Designing an antibody against a bacterial quinol monooxygenase

A phenylalanine on one of its helices is the landmark of this site on quinol monooxygenase, a bacterial enzyme. Leucines and methionines lie nearby, bordered by acidic side chains. The binder is an antibody Fv, numbered sequentially along each chain. Every structure and outcome here is a computer prediction, untested by experiment.

Target sequence: MAEGHLHTLVTLRAQPDRVEELRETLLGLFEATRAEPGSVSYHLWQNREDPTEFTFVEAWRDEDALAAHFETDHIQEALTRMPDLLAADMELRQYDFLA

Starting design: VH: EVKLHQSGAELVNPGASVKISCKAPGYSFIFDLIEWVKQRPGHGLEWIGEIVPVVDRINYNEKFKDKATFTADTSSNTAYMQLSSLTSDDSAVYYCAKFPPGYWGQGTTVTVSS VL: DIELTQSPSSMYASLGERVTITCKASQDISNRLNWFQQKPGKSPKTLIYHATNLMDGVPSRFSGSGSGQDYSLIISSLEFEDMGIYYCLQLYSKPFTFGGGTKLELK

Predicted complex (target, then binder):
């Protein structure tokens, strides 16, 4: 069940003229990320009121799974493109499951 | 293109410690997997270890686990490596790097006086 | 630890010559191999990552090949600025390890 899984939100904000490029880049992470042994769920939402804002809604088997995710080539390669695409710092928040 | 900038050269006494910084401009640096590498003059290169700052994930090469300590400051987007109990064998150029794909800092020369 | 053996340890070559440098791993490293160049007093510059991928800004005369345990860096037509020391680096298994280097000098 979700109890014991690590839940995370990652928020990204695109530069106004780079929204489509950021979306494509983020969507390109799904196949490789969902193939990771520690990935439980991996979803991307776009803010209806502010289309420059994207949020990953994620669940990982444990803290080691999240750390392994950041060690993958597909994440680290995508991160090299973020300075050219983002208007603000990425934010990661980690959550305990309550209900 | 990622540009990694390291702190300047250090001349230090045996037995002291030194702290080397590494940073890159950008919104994602604390998410980066940062590698640390030692190169001695006339010798090869050695991997010291790595850190992912945002999740404080650290992997040391066993050879360096009692020599090096990795930290990071998320507010300044800076990664650090501290080298302790310095001896002449620690005199080297130290690099931070990002693999993948393969960006290197400019290097920090540490010289331990005799 | 995975050992990387580079061959040759040093070589002389002429401008325009095709140069091949090899790196043999002590086990299969699944193309997790980088090639980088270092000139005296300078920081390393990566040429190839994941065995075959050319870094942005690196001239197309450089290429990488191989799989399993056997990898090669190829310079199709040597230019003066290609002098320096070339290293391989495996990123398959920790601790990550480096080849001993190949010094390339102009004949």
């Amino acid at each position: 069940m979700a109890e014991g899984h690590l839940h995370t939100l990652v928020t990204l904000r695109a530069q106004p003229d780079r929204v489509e490029e950021l979306r494509e880049t983020l969507l390109g992470l799904f196949e490789a990320t969902r193939a990771e042994p520690g990935s439980v769920s991996y979803h991307l939402w776009q803010n209806r009121e502010d289309p420059t804002e994207f949020t990953f809604v994620e669940a990982w088997r444990d803290e080691d799974a999240l750390a392994a995710h950041f060690e993958t080539d597909h994440i680290q390669e995508a991160l090299t493109r973020m300075p050219d695409l983002l208007a603000a710092d990425m934010e990661l928040r980690q959550y305990d499951f309550l209900a | 293109e990622v540009k990694l900038h390291q702190s300047g050269a250090e001349l230090v006494n045996p037995g002291a410690s030194v702290k080397i910084s590494c940073k890159a401009p950008g919104y994602s640096f604390i998410f980066d997997l940062i590698e640390w590498v030692k190169q001695r003059p006339g010798h090869g290169l050695e991997w010291i270890g790595e850190i992912v700052p945002v999740v404080d994930r650290i992997n040391y090469n066993e050879k360096f686990k009692d020599k090096a300590t990795f930290t990071a400051d998320t507010s300044s987007n800076t990664a650090y490596m501290q080298l302790s109990s310095l001896t002449s064998d620690d005199s080297a150029v130290y690099y931070c790097a990002k693999f993948p794909p393969g960006y290197w800092g400019q290097g920090t020369t540490v010289t331990v006086s005799s | 630890d995975i050992e990387l053996t580079q061959s040759p340890s040093s070589m002389y070559a002429s401008l325009g010559e095709r140069v091949t440098i090899t790196c043999k791993a002590s086990q299969d490293i699944s193309n997790r191999l980088n090639w980088f160049q270092q000139k005296p007093g300078k920081s390393p510059k990566t040429l190839i990552y994941h065995a075959t991928n050319l870094m942005d800004g690196v001239p197309s005369r450089f290429s990488g090949s191989g799989s399993g345990q056997d990898y090669s860096l190829i310079i199709s037509s040597l230019e003066f600025e290609d002098m320096g020391i070339y290293y391989c680096l495996q990123l398959y298994s920790k601790p990550f390890t480096f080849g001993g280097g190949t010094k390339l000098e102009l004949k």

Residues labelled heavy-chain or light-chain are the antibody's, and all others are the target's. Each candidate is made from the current lead and compared with it, beginning with the starting design.

Q: What follows from heavy-chain D to L at position 32, in CDR-H1?

A: The modelled interface improves, and this candidate becomes the current lead. The aspartate only grazes Q76 and L79, whereas the leucine rests against L79. A hydrophobic neighbour probably suits L79 better than a charged one.

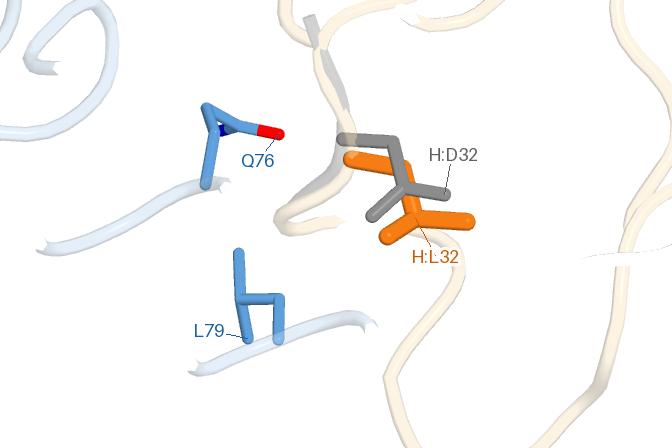
Heavy-chain D to L at position 32 near Q76 and L79, with the old side chain gray, the new one orange and target residues blue. The close-ups each come from a single predicted structure, whose polar contacts are dashed; the text follows the consensus of the predictions, so the two can differ.

Q: How does light-chain R to W at position 32, in CDR-L1, fare?

A: It brings a large predicted loss and is dropped. The arginine forms a salt bridge with D73, and tryptophan touches D73 without pairing its charge. Heavy-chain R57 also loses its salt bridge with D64, and heavy-chain F31 its contact with E91.

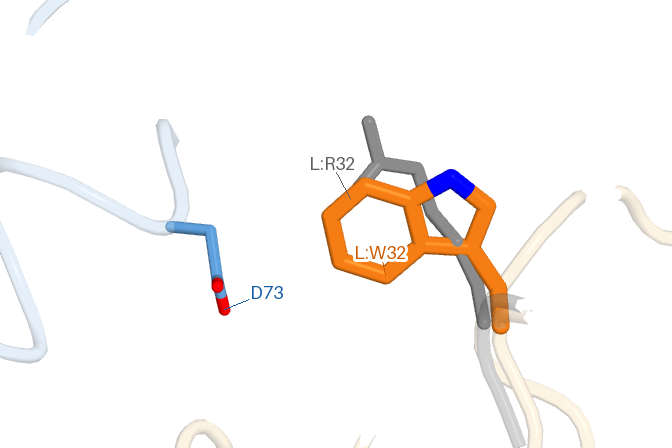
Light-chain R to W at position 32, shown with D73.

Q: And light-chain R to F at position 32?

A: The predicted effect is negative, though less severe, so the arginine stays. Phenylalanine hardly reaches D73. Both aromatic rings give up the salt bridge, which suggests that positive charge is what matters here.

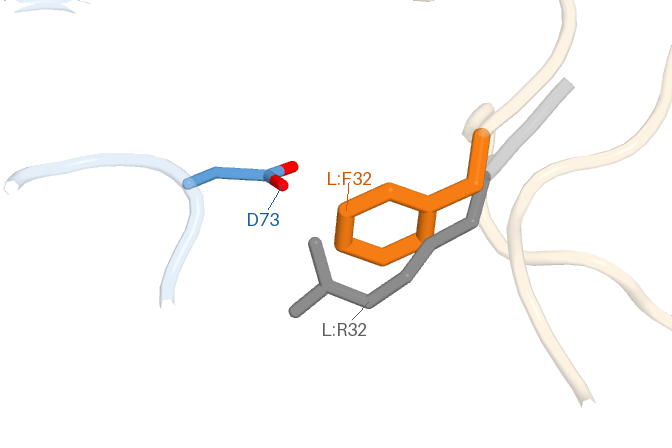
Light-chain R to F at position 32, shown with D73.

Q: What does heavy-chain F to Y at position 31, in CDR-H1, do?

A: It is predicted to be harmful and is not kept. The phenylalanine nestles among V10, F70, L79, M90, E91 and L92. Tyrosine adds a hydrogen bond to the L92 backbone but loses V10 and E91, while heavy-chain Y27 moves from L86, A87 and A88 toward T80 and P83. Fitting a hydroxyl into this largely hydrophobic pocket may cost more than the bond repays.

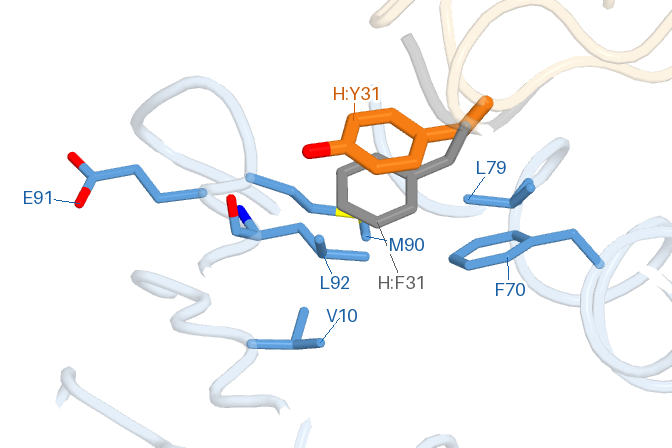
Heavy-chain F to Y at position 31 among V10, F70, L79, M90, E91 and L92.

Q: What comes of pairing heavy-chain S to R at position 28 with L to I at position 32, both in CDR-H1?

A: The modelled interface deteriorates sharply, and the current lead stands. The serine only skims L79, M82, P83 and M90, while the arginine reaches D89 for a salt bridge. Isoleucine loosens the leucine's contact with L79, and heavy-chain Y27 again leaves L86, A87 and A88. The new bridge evidently cannot offset these changes, though neither mutation can be blamed alone.

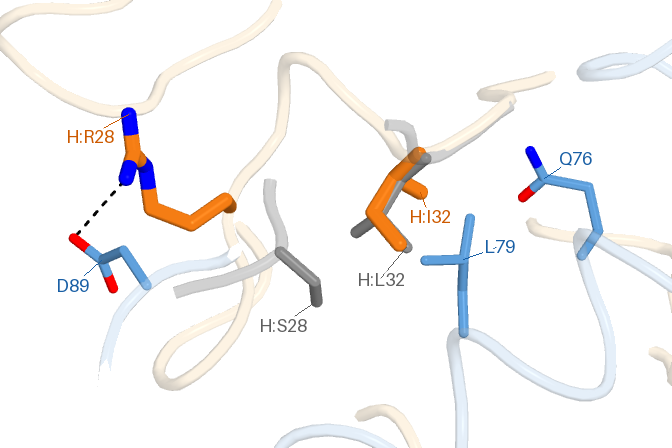
Heavy-chain S to R at position 28 and L to I at position 32 with Q76, L79 and D89, the old binder laid onto the new pose.

Q: What is the effect of heavy-chain L to G at position 33, in CDR-H1?

A: This candidate is expected to be a much weaker binder and is set aside. The leucine lies against Q76 and hydrogen-bonds to it through its own backbone. With glycine, the antibody has no reliable placement, so new contacts cannot be read. Lost packing and a floppier loop are both plausible causes.

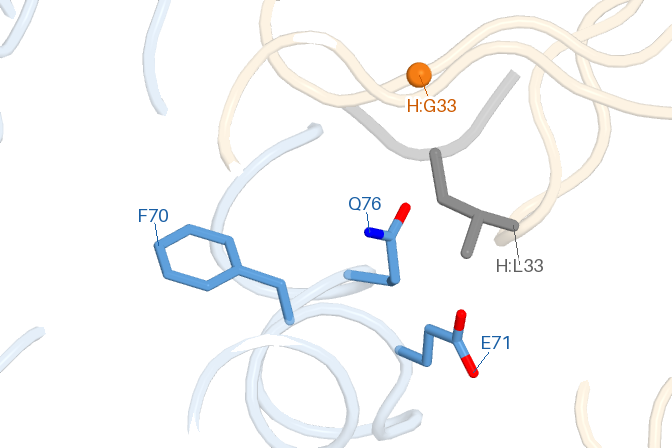
Heavy-chain L to G at position 33, shown with F70, E71 and Q76.

Q: How does heavy-chain S to Y at position 28 turn out?

A: The predicted effect is strongly negative, so the serine remains. Tyrosine turns a faint touch on P83 into real contact, but heavy-chain Y27 loses A87 and its backbone hydrogen bond to D89, and heavy-chain F31 loses V10. The bulky ring may push its neighbours out of place.

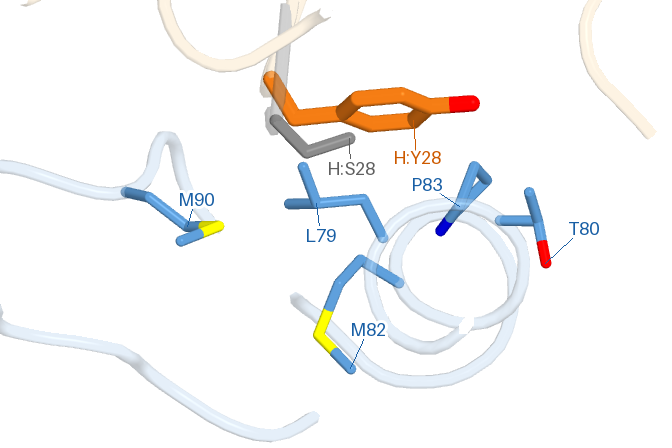
Heavy-chain S to Y at position 28 beside L79, T80, M82, P83 and M90.

Q: What about heavy-chain R to Y at position 57, in CDR-H2?

A: A large predicted loss rules it out. The arginine lies along A67 and forms a salt bridge with D64. Tyrosine touches E63, D64 and A67 and hydrogen-bonds to D64, but the antibody shifts. Heavy-chain E35 comes close to the like-charged E71, and heavy-chain Y27 loses L86 and A87. This acidic stretch seems to favor a positive partner.

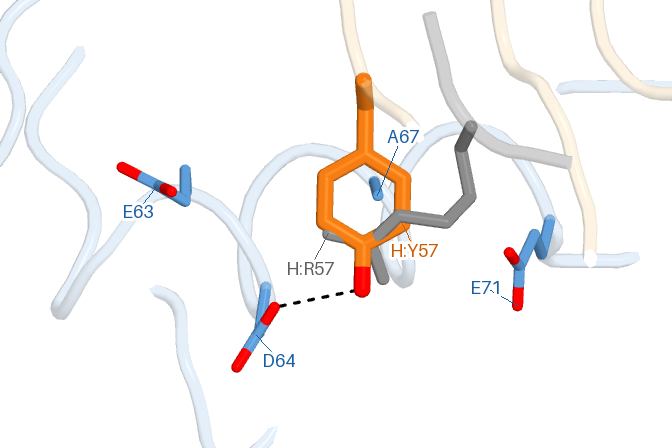
Heavy-chain R to Y at position 57 near E63, D64, A67 and E71.

Q: What results from heavy-chain L to T at position 33 plus light-chain Y to D at position 49, in the framework?

A: The pair is predicted to be very harmful and is discarded. Threonine only brushes F70 and Q76, without the backbone hydrogen bond seen with leucine, and heavy-chain V55 loses F70. The tyrosine's faint contact with E77 disappears with aspartate, whose charge may be unwelcome there. Either mutation could be responsible.

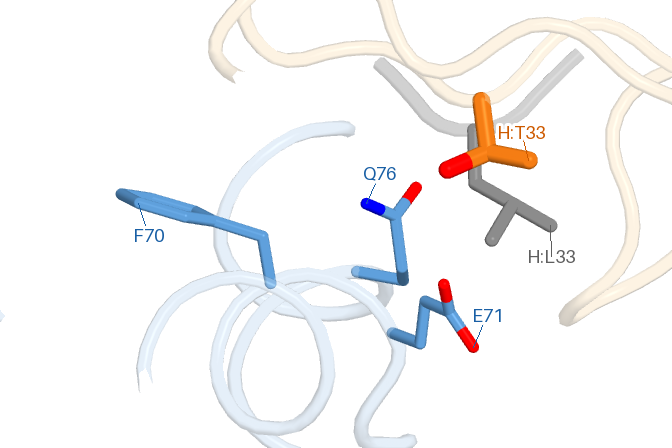
Heavy-chain L to T at position 33, shown with F70, E71 and Q76.

Q: How do heavy-chain L to Y at position 33 and V to F at position 54, in CDR-H2, fare together?

A: The modelled interface deteriorates badly, and neither is kept. In the current lead, the leucine meets Q76 and the valine meets F70 and L92. With both rings present, no dependable arrangement emerges. Crowding is possible, but there are no contacts to confirm it.

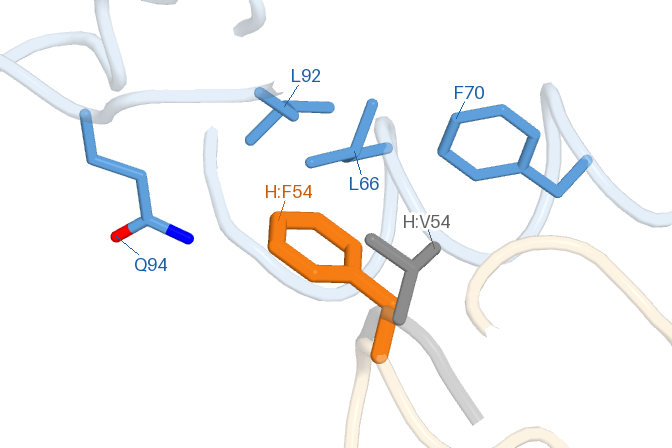
Heavy-chain V to F at position 54 near L66, F70, L92 and Q94.

Q: What happens with heavy-chain Y to A at position 103, in CDR-H3?

A: It is predicted to be harmless but no help, so the current lead is unchanged. Alanine gives up the tyrosine's contact with T80, and heavy-chain K98 loses T80 too. These contacts appear to contribute little.

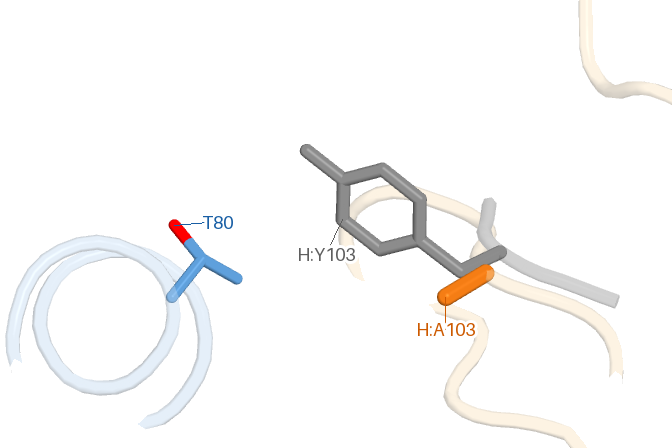
Heavy-chain Y to A at position 103, shown with T80.

Q: What follows from heavy-chain S to V at position 28 with P to T at position 100, in CDR-H3?

A: The result is a predicted gain, and both enter the current lead. Valine settles against L79 and P83, which serine only skims, plausibly because it is hydrophobic yet compact. Threonine keeps the proline's contact with D73 but not Q76 or E77. Heavy-chain P101 picks up E77, and heavy-chain K98 loses a hydrogen bond to the Q76 backbone. The credit belongs to the pair.

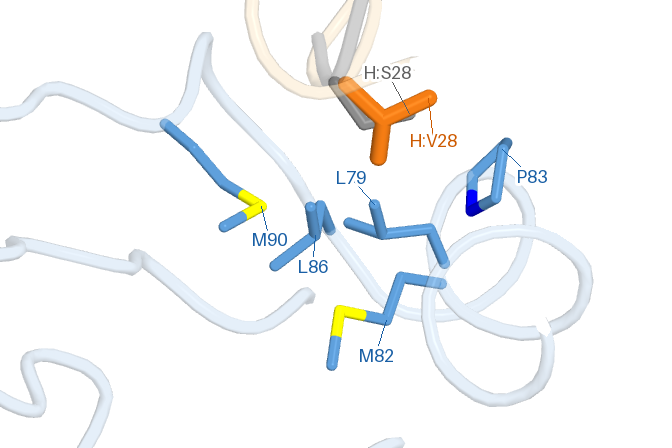
Heavy-chain S to V at position 28 beside L79, M82, P83, L86 and M90.

Q: What does light-chain N to K at position 53, in CDR-L2, do?

A: The predicted effect is neutral, and the mutation is not carried forward. The asparagine has no lasting target contact, while lysine forms a salt bridge with E77, and light-chain Y49 gains a hydrogen bond to E77. The contacts do not explain why this brings no benefit.

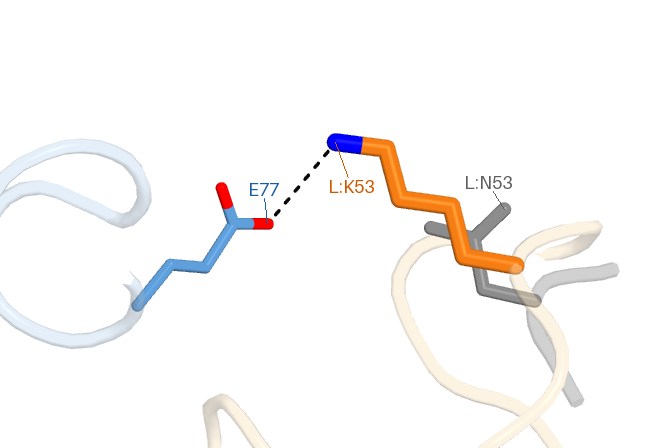
Light-chain N to K at position 53, shown with E77.

Q: How do heavy-chain T to H at position 100 and G to R at position 102, both in CDR-H3, turn out?

A: This candidate is expected to be a weaker binder and is dropped. Histidine keeps the threonine's contact with D73 and adds a hydrogen bond. Like the glycine before it, the arginine finds no steady target partner. Heavy-chain F31 loses V10, but the contacts offer no clear cause.

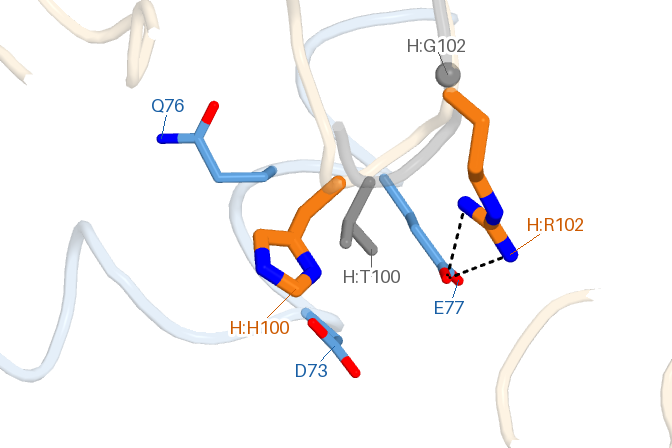
Heavy-chain T to H at position 100 and G to R at position 102 near D73, Q76 and E77.

Q: What comes of heavy-chain Y to T at position 27 with F to L at position 31, both in CDR-H1?

A: The predicted effect is negative, and both aromatics stay. Threonine keeps L86 and the backbone hydrogen bonds to D89 and M90, but loses the tyrosine's packing along A87, A88 and D89. Leucine keeps F70, L79 and M90 but misses V10, E91 and L92. Heavy-chain I30 and K98 gain contacts, yet the smaller side chains probably cover too little between them.

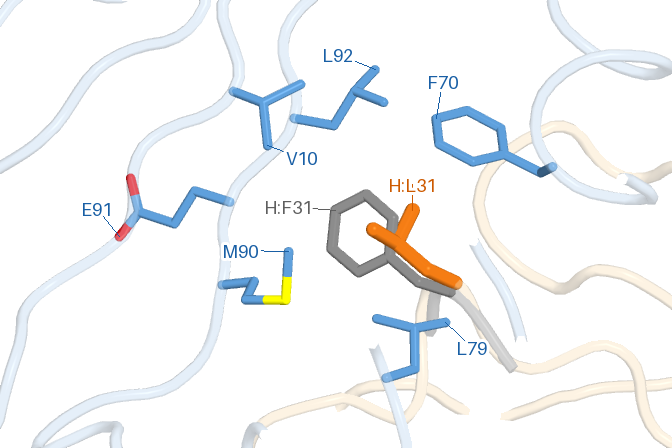
Heavy-chain F to L at position 31 among V10, F70, L79, M90, E91 and L92.

Q: What about heavy-chain L to W at position 33 with P to L at position 101, in CDR-H3?

A: They bring a large predicted loss and are discarded. Tryptophan meets F70 in place of Q76, and the backbone hydrogen bond goes. The new leucine keeps the proline's T80 contact but trades E77 for P83. The antibody shifts, pulling heavy-chain Y27 off L86. Added bulk at either position may be the cause.

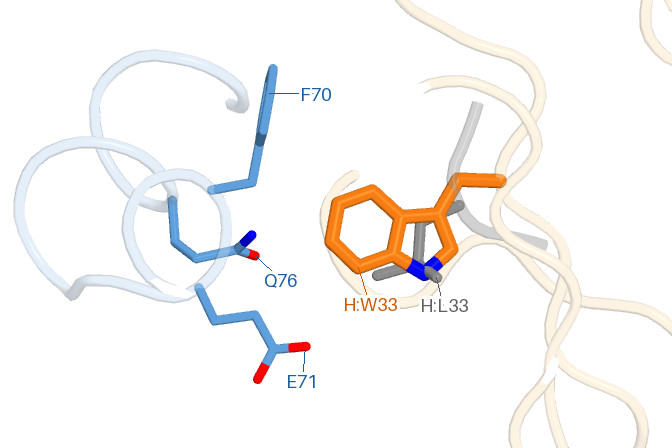
Heavy-chain L to W at position 33 with F70, E71 and Q76, the old binder laid onto the new pose.

Q: What results from heavy-chain I to P at position 30, in CDR-H1, with V to L at position 52, in CDR-H2?

A: The pair is predicted to be helpful and joins the current lead. Proline gives up the isoleucine's faint touch on M90, while leucine lies against F70, which valine only grazes. Light-chain Y49 gains a hydrogen bond to E77, and heavy-chain F31 loses V10. Better cover of F70 or a stiffer CDR-H1 could explain the gain, but neither mutation is tested alone.

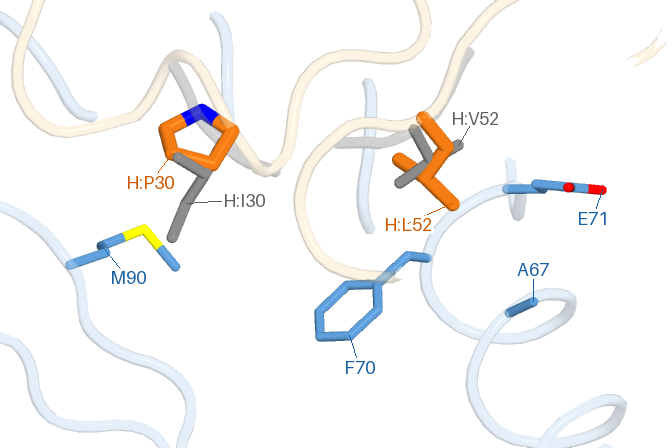
Heavy-chain V to L at position 52 and I to P at position 30 near A67, F70, E71 and M90.

This candidate is the best overall, with a confidently modelled interface and a large predicted gain over the start. It carries heavy-chain S to V at position 28, I to P at position 30, D to L at position 32, V to L at position 52 and P to T at position 100.

Final design: VH: EVKLHQSGAELVNPGASVKISCKAPGYVFPFLLIEWVKQRPGHGLEWIGEILPVVDRINYNEKFKDKATFTADTSSNTAYMQLSSLTSDDSAVYYCAKFTPGYWGQGTTVTVSS VL: DIELTQSPSSMYASLGERVTITCKASQDISNRLNWFQQKPGKSPKTLIYHATNLMDGVPSRFSGSGSGQDYSLIISSLEFEDMGIYYCLQLYSKPFTFGGGTKLELK

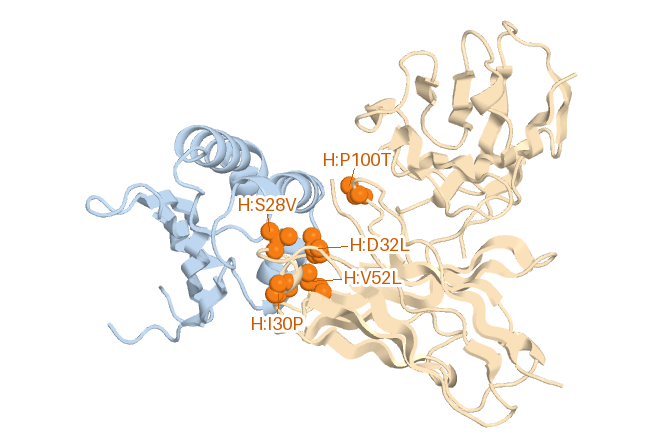
The whole final complex, with the target pale blue, the binder pale orange and side chains that differ from the start as orange spheres.

The predictions favor a hydrophobic centre with positive charges at its border. Heavy-chain F31 fills the pocket of F70, L79, M90 and L92, heavy-chain L32 meets L79, and heavy-chain L33 holds Q76. Heavy-chain Y27 runs along L86 to D89, while heavy-chain V28 and L52 add aliphatic contacts with P83 and F70, though support for these three comes from paired mutations. Light-chain R32 and heavy-chain R57 supply the salt bridges to D73 and D64. Heavy-chain Y103 appears dispensable.

The predictions disfavor aromatics in place of those arginines, a hydroxyl on heavy-chain F31 and bulk at heavy-chain position 28. Every candidate that replaces heavy-chain L33 also fares much worse. An extra salt bridge or hydrogen bond is no guarantee of a predicted gain, especially when it comes with a displaced CDR-H1.